Student: A phenylalanine on a loop, beside a stretch of beta strands, marks this site on adenosylmethionine decarboxylase from Pseudomonadota.

The target sequence is: MDGLHLTADLYDCQCPAAWLVDAQALAALCNQAVADAGLTRMHDSWVPFPGHNGQPGGVTGVVLLAESHVAIHTWPELGHVTLDVYVCNFSGDNSAKAQQVVDTLVGALQPRRCQHQRLQRGSLQTGQGTAAGLPR

The starting minibinder, 85 residues long, is: SSEIDRMMRRMEELLKRGDIEGALEEFKRLKEMIERDTEVYAEMTRIVRDSGKYTNEELHRFYYESKDRGMSDEEILEELRRIAQ

Co-folded model of the target and the binder:
């Protein structure tokens, strides 16, 4: 069974602020990216963060797909986003569709800098904490 | 599914209390659970592929409703093999 974990850490996103602070707007963006990739959403769930110093908080969400999922988290005060896409290729190869979801969201969010990772299943056995990257 | 929504609500409660680390840990646990659920669901699609009887929506509903009833993943897969004959 092939599992693939795609991550993207997006810094200083130049997108409209609604995509960082409005759970309904971010959900619509993610669900459209999933649909555009030819994937079917089974369930999604979204939690807005409480605000800080009168500023709106970020959004956390998950989208369940048939053999994959998307997880996203925003920090609007910094313009940062973390994106995780996991695919299970047990019944077929979904890697290209998962990568398309990542690429579509990165393109829409317009980060000034983006850091990507691609991890095969079972490659998460680092004994050391990562020194860089956003909290996940 | 009710468990995913419950965990998201617990994360929201932790955030309201200012417990950012606790909320991020709950989100990590949620992601790990969903990874496992995705793997079981992929096995379900393999079991039923030859029958042609079930949509993804029906299988997804079957899986999460069975989990809400307290069935283990192995019990769910075994039941699916039986009804897919």

Tutor: That is the target's Phe49. All the structures and outcomes we discuss are computed, so they are plausible predictions that no measurement has verified.

Student: Does the H60L mutant bind better or worse than the starting design?

Tutor: Binder His60, on helix 3, rests against target Met42. Predicted binding is worse with leucine. The mutant has no reliable placement on the target, so the cause is unclear.

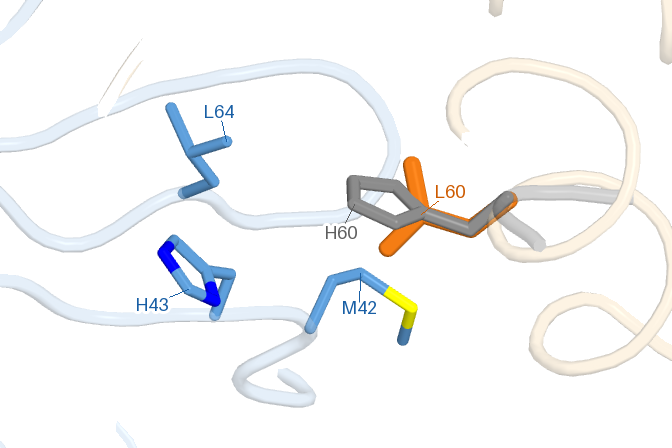
H60L overlaid on the earlier pose near target Met42 and Leu64, with the old side chain gray, the new one orange and target residues blue. Throughout, dashed lines are the polar contacts of just the one model drawn; the text goes by what most predictions agree on, which may be fewer bonds.

Student: Is K31W+I34M a better binder?

Tutor: On binder helix 2, Lys31 touches target Ala71 and forms a salt bridge with Asp84, while Ile34 meets target Val62, Leu64 and His69. The mutant is predicted to be far poorer, with no dependable pose. Lost charge pairing or added bulk could be responsible.

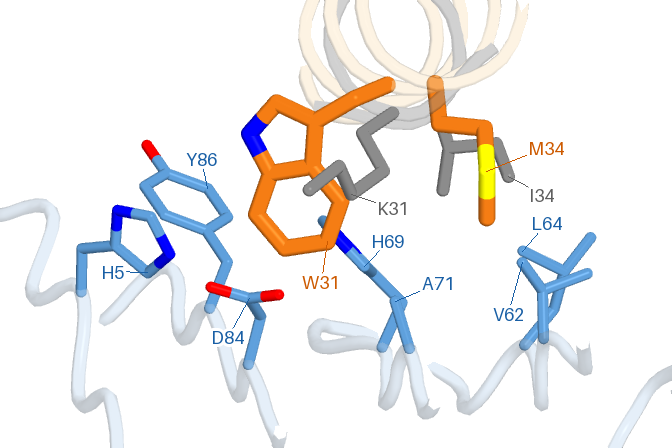
K31W+I34M overlaid on the earlier pose near target Val62, His69 and Asp84.

Student: Would S1K be preferred?

Tutor: Ser1, at the binder's tip, only grazes target His43. No, the starting design is expected to bind better. The mutant's placement is uncertain, and so faint a contact explains little.

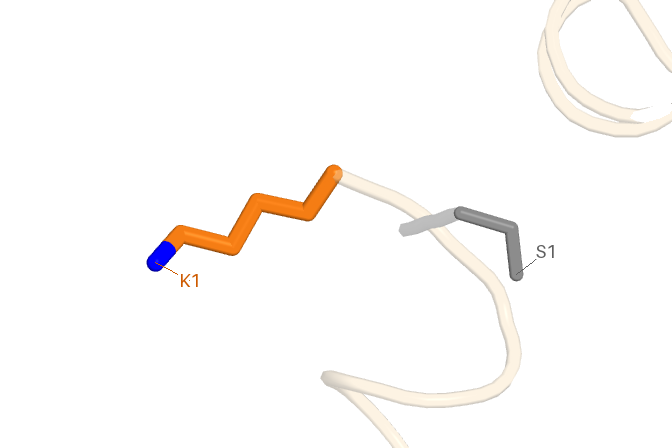
S1K overlaid on the earlier pose, with no target residue near enough to draw.

Student: Can F27T be regarded as beneficial?

Tutor: Binder Phe27, on helix 2, covers target Thr60 and Val62. The mutation is predicted to be highly detrimental, and no clear pose emerges. Threonine is probably too small to cover that strand, and it suits helices less well.

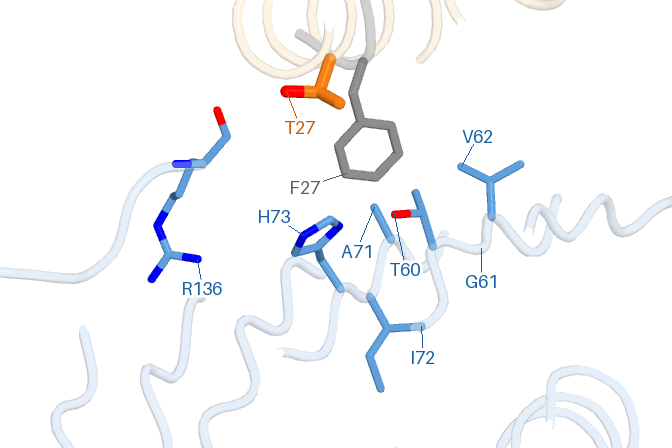
F27T overlaid on the earlier pose near target Thr60, Val62 and Ala71.

Student: Is E35M worth making?

Tutor: Binder Glu35 lies against target His69 and Tyr86. Probably, yes: a gain in binding is predicted, and this becomes the working design. Met35 meets target Tyr86 and Arg121, and binder Leu24 now reaches target His73. A flexible, nonpolar chain may suit the tyrosine ring better than a carboxylate, which is costly to pull out of water.

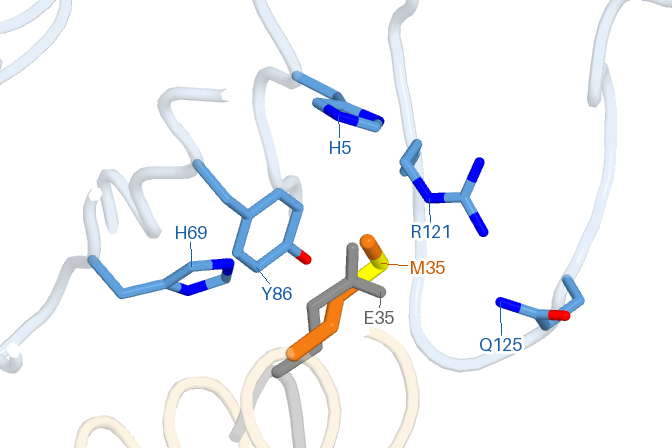
E35M beside target His69, Tyr86 and Arg121.

Student: What does I20S+K31I+E32D do to affinity?

Tutor: Binder Ile20 touches target Pro50, and binder Glu32 has no lasting partner. Binder Lys31 pairs with target Asp84, though near the target's like-charged Arg136. Computed affinity falls sharply, leaving no trustworthy pose. The salt bridge is again removed, but its share of the loss cannot be separated.

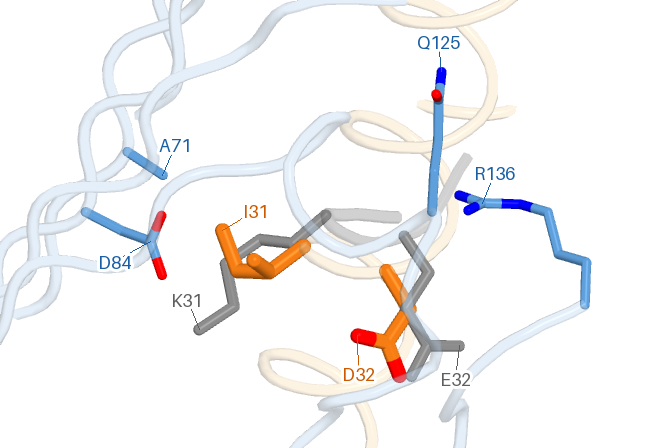
K31I+E32D near target Ala71, Asp84 and Arg136.

Student: Does L30P bind better or worse than the working design?

Tutor: Binder Leu30 just brushes target Val62. Predicted binding is far worse, with no settled placement. Proline lacks the backbone hydrogen that a helix needs, so it likely distorts helix 2, which carries much of the interface.

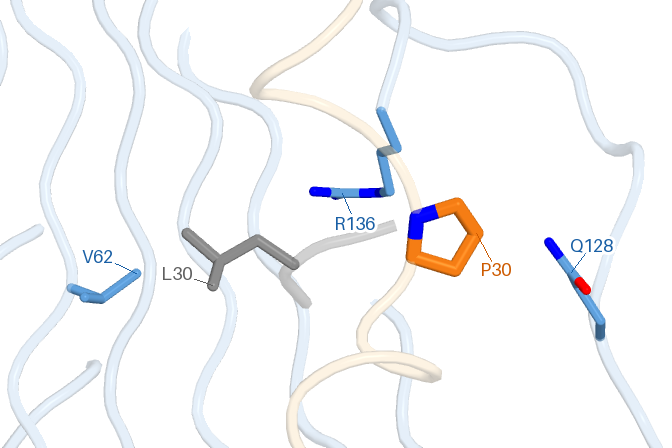
L30P overlaid on the earlier pose near target Val62.

Student: Is the E43K version a better binder?

Tutor: Binder Glu43, on helix 2, hardly reaches target Met1. No, it is modelled as poorer. Lys43 finds no stable partner, and contacts shift elsewhere, with binder Leu24 leaving target His73 and binder Phe27 leaving target Ala71. No local cause is evident.

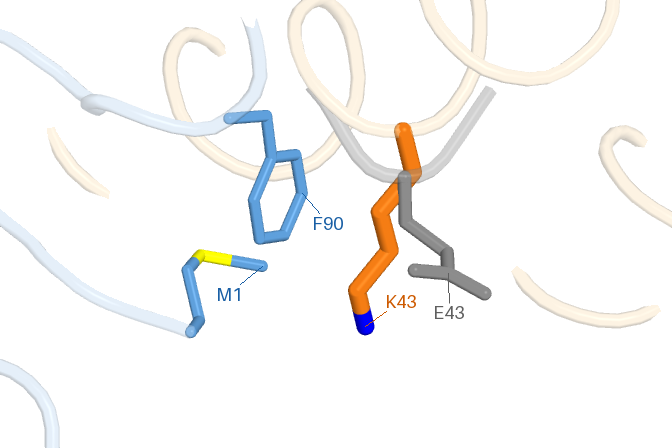
E43K near target Met1 and Phe90.

Student: Would E43L be preferred, replacing that same glutamate?

Tutor: No, the working design is predicted to bind far better. Leu43 gains target Phe90, but binder Tyr41, Thr45 and His60 lose their respective contacts with target Ala66, Glu67 and Met42. The new contact may come at the expense of the wider fit.

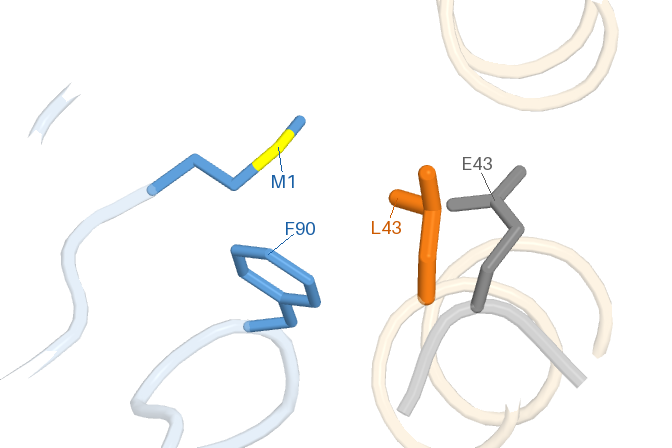
E43L near target Met1 and Phe90.

Student: Can E43Y be counted as beneficial?

Tutor: No, it is inconsequential in the prediction, so binder Glu43 stays. Tyr43 skims target Phe90. Binder Thr45 again loses its hydrogen bond to target Glu67, but binder Arg49 forms a salt bridge there, which may compensate.

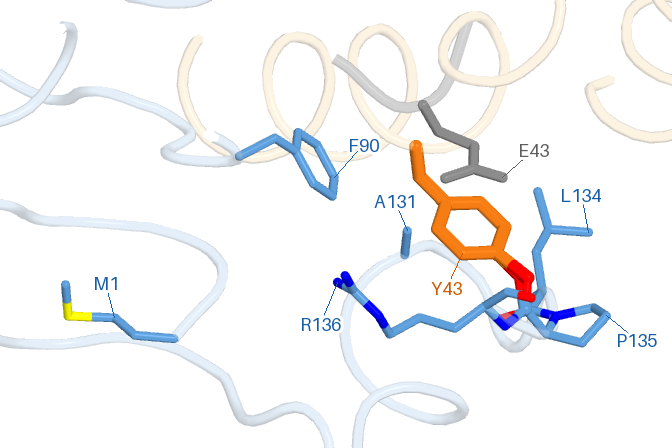
E43Y near target Met1, Phe90 and Pro135.

Student: I'm thinking about I34L. Is it worth it?

Tutor: Binder Ile34 sits on target Val62, Leu64 and His69. Probably, yes: binding is predicted to improve, and I34L joins the working design. Leu34 keeps target Val62 and His69, while binder His60 gains a hydrogen bond to the backbone of target Ala66. Leucine branches farther from the backbone, which may let the helix settle better.

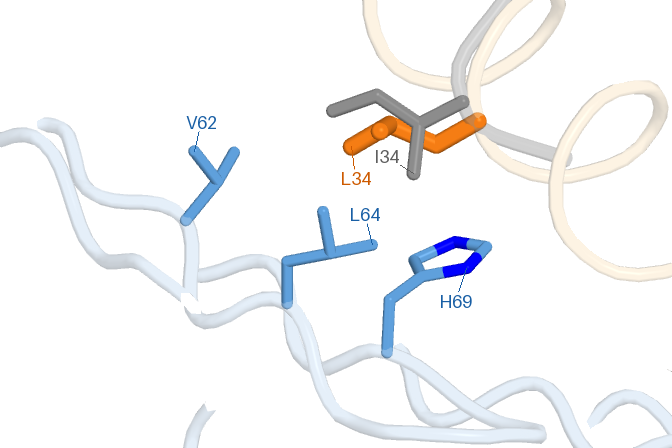
I34L against target Val62, Leu64 and His69.

Student: What does L15R do to affinity?

Tutor: Binder Leu15, on helix 1, contacts target Phe49 and Pro50. Expected affinity holds steady, and the working design is unchanged. Arg15 retains target Phe49, and binder Lys16 picks up target Pro50, while binder Ile20 loses both. Those exchanges seem to cancel.

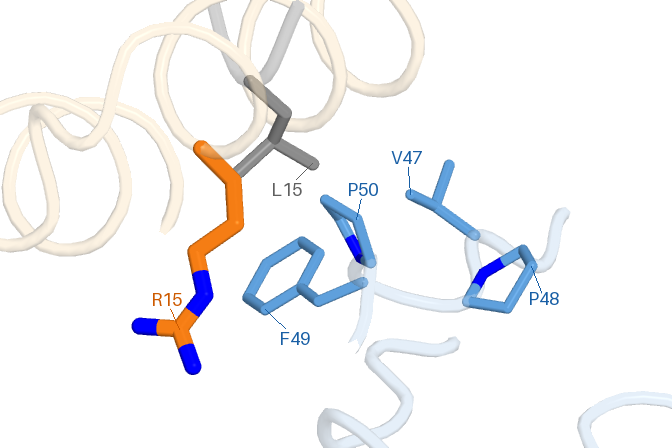
L15R beside target Phe49 and Pro50.

Student: Does T38D bind better or worse?

Tutor: Binder Thr38 touches target Glu67, Ser68, Tyr86 and Cys88, and hydrogen-bonds to His69. Predicted binding is about the same, so threonine stays. Asp38 touches less of the target but preserves the hydrogen bond, which may be what matters here.

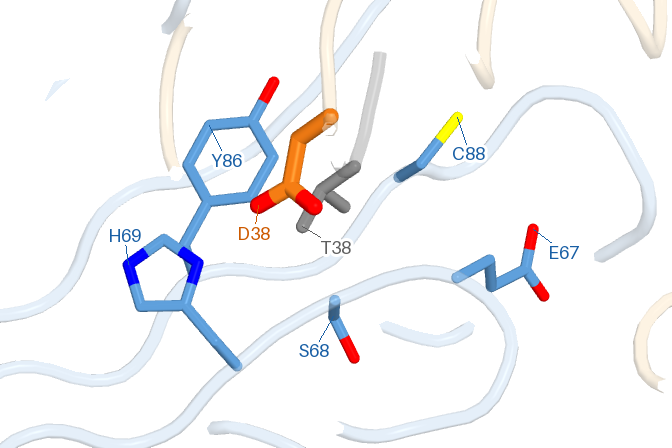
T38D among target Ser68, His69 and Tyr86.

Student: Is R46H+N56W+H60V a better binder?

Tutor: Binder Arg46 grazes target Met1, and binder Asn56 meets target Met42 and Ala66. Binder His60 touches those and target Leu64, and hydrogen-bonds to the target backbone at Leu65 and Ala66. The mutant is predicted to be much poorer. His46 brushes target Glu67 and Trp56 keeps target Met42, but Val60 holds nothing steadily. Losing the backbone bonds is a plausible cause, though the mutations are not separated.

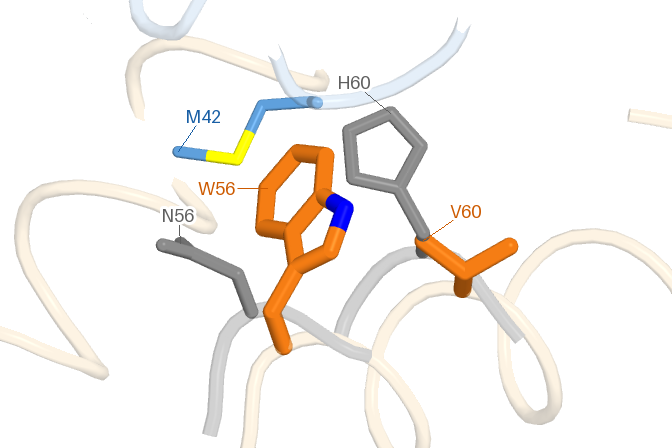
N56W+H60V near target Met42, with the old binder overlaid on the new pose.

Student: Would L24A be preferred?

Tutor: Binder Leu24, on helix 2, lies against target Phe49 and His73. No, the working design is expected to bind better. Ala24 keeps neither contact, and binder Ile20 also leaves that target loop. Alanine is probably too short.

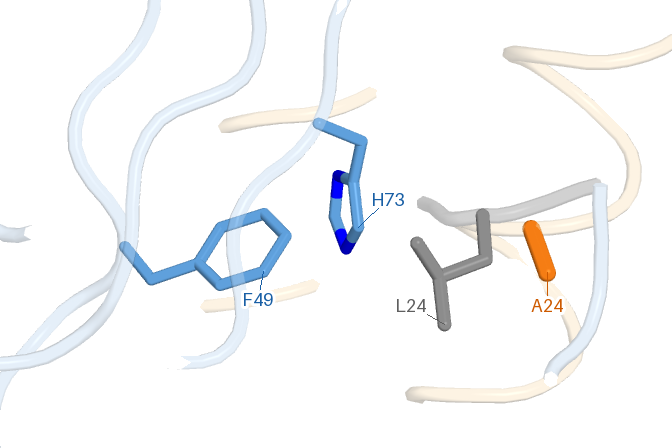
L24A beside target Phe49 and His73.

Student: Can M11I+E12Q+L15R be regarded as beneficial?

Tutor: On binder helix 1, Met11 touches target Phe49 and Thr60, Glu12 touches target Val47, and Leu15 touches target Phe49 and Pro50. Yes, a benefit is predicted, and all three are carried forward. Each new side chain meets target Phe49. Gln12 also hydrogen-bonds to the backbone of target Pro48, and Arg15 to target His73. Those bonds may help, but L15R alone is neutral, so the credit belongs to the set.

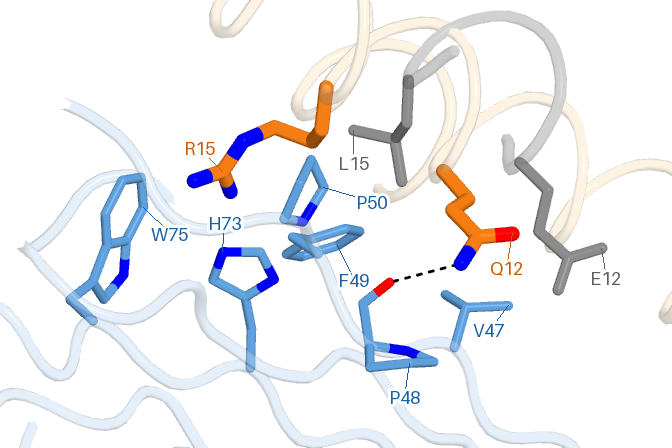
E12Q+L15R near target Pro48, Phe49 and His73.

Student: Is T38D+Y41I worth making?

Tutor: Binder Thr38 hydrogen-bonds to target His69, and binder Tyr41 leans on target Ala66 and Glu67. Probably, yes: a gain is predicted, and both enter the working design. Asp38 keeps its bond to His69 and adds one to the backbone of target Ser68, while Ile41 touches target Glu67. T38D alone is neutral in an earlier design, so the smaller neighbor may help it settle, though Y41I is never tested alone.

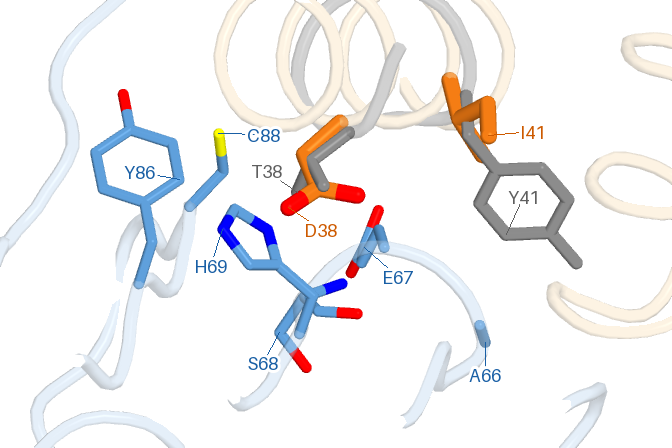
T38D+Y41I beside target Glu67, Ser68 and His69.

Student: What does I4T do to affinity?

Tutor: Binder Ile4, on helix 1, rests on target Leu64. Computed affinity does not meaningfully change, and isoleucine stays. Thr4 only skims target Val62 and Leu64, suggesting that close packing from this position adds little.

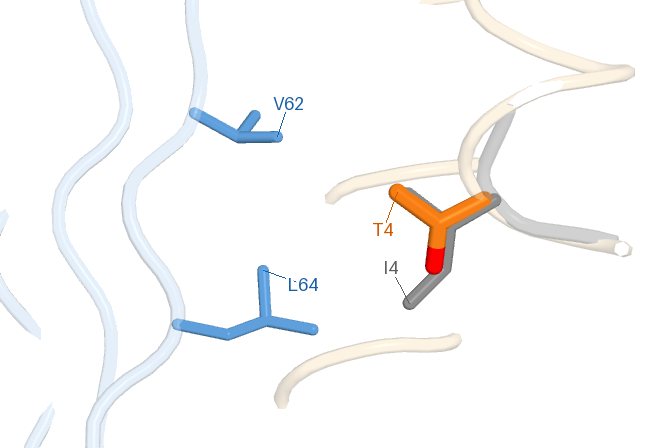
I4T near target Val62 and Leu64.

Student: Does R15K+L34R bind better or worse?

Tutor: Binder Arg15 touches target Phe49 and hydrogen-bonds to His73, while binder Leu34 covers target Val62, Leu64 and His69. Predicted binding is far worse, with no credible pose. Burying a charge against that largely nonpolar patch is the likeliest problem, although R15K may contribute.

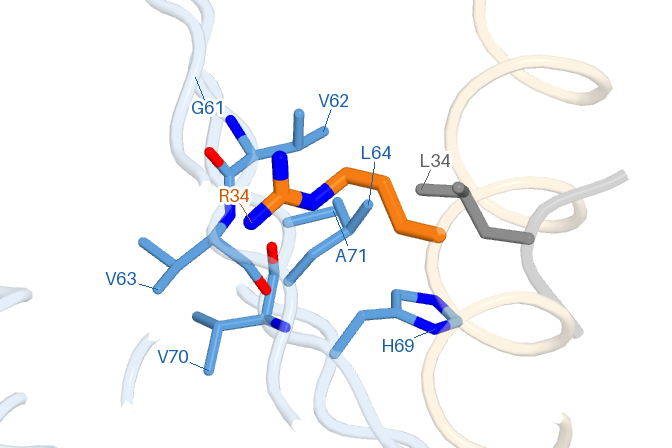
L34R overlaid on the earlier pose near target Val62, Leu64 and His69.

Student: Which design is best overall?

Tutor: The working design carrying M11I+E12Q+L15R+I34L+E35M+T38D+Y41I. It is predicted to bind far better than the start, and its interface is modelled with confidence.

Its sequence is: SSEIDRMMRRIQELRKRGDIEGALEEFKRLKEMLMRDDEVIAEMTRIVRDSGKYTNEELHRFYYESKDRGMSDEEILEELRRIAQ

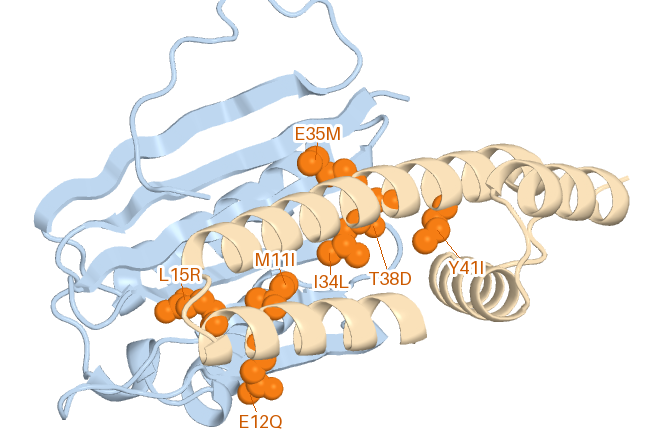
The final complex, with the target pale blue, the binder pale orange and side chains that differ from the start as orange spheres.

Student: So what does this target want from a binder?

Tutor: The predictions favor an unbroken helix 2 laying sizable nonpolar side chains across the target's strands. That means binder Leu24 by target Trp75, Phe27 over target Thr60 and Ala71, Leu34 on target Val62 and Leu64, and Met35 against target Tyr86.

Around that core, they favor polar groups with definite partners. Binder Lys31 pairs with target Asp84, and binder Asp38, accompanied by Ile41, bonds to target Ser68 and His69. Binder His60 holds the target backbone at Leu65 and Ala66. The binder's Ile11, Gln12 and Arg15 are favored as a set around target Pro48, Phe49 and His73.

They disfavor proline within helix 2, small side chains at binder positions 24 and 27, lysine at 1, lysine or leucine at 43, and leucine at 60. Less certainly, because those mutations come in combinations, they argue against removing binder Lys31 or putting a charge at binder position 34.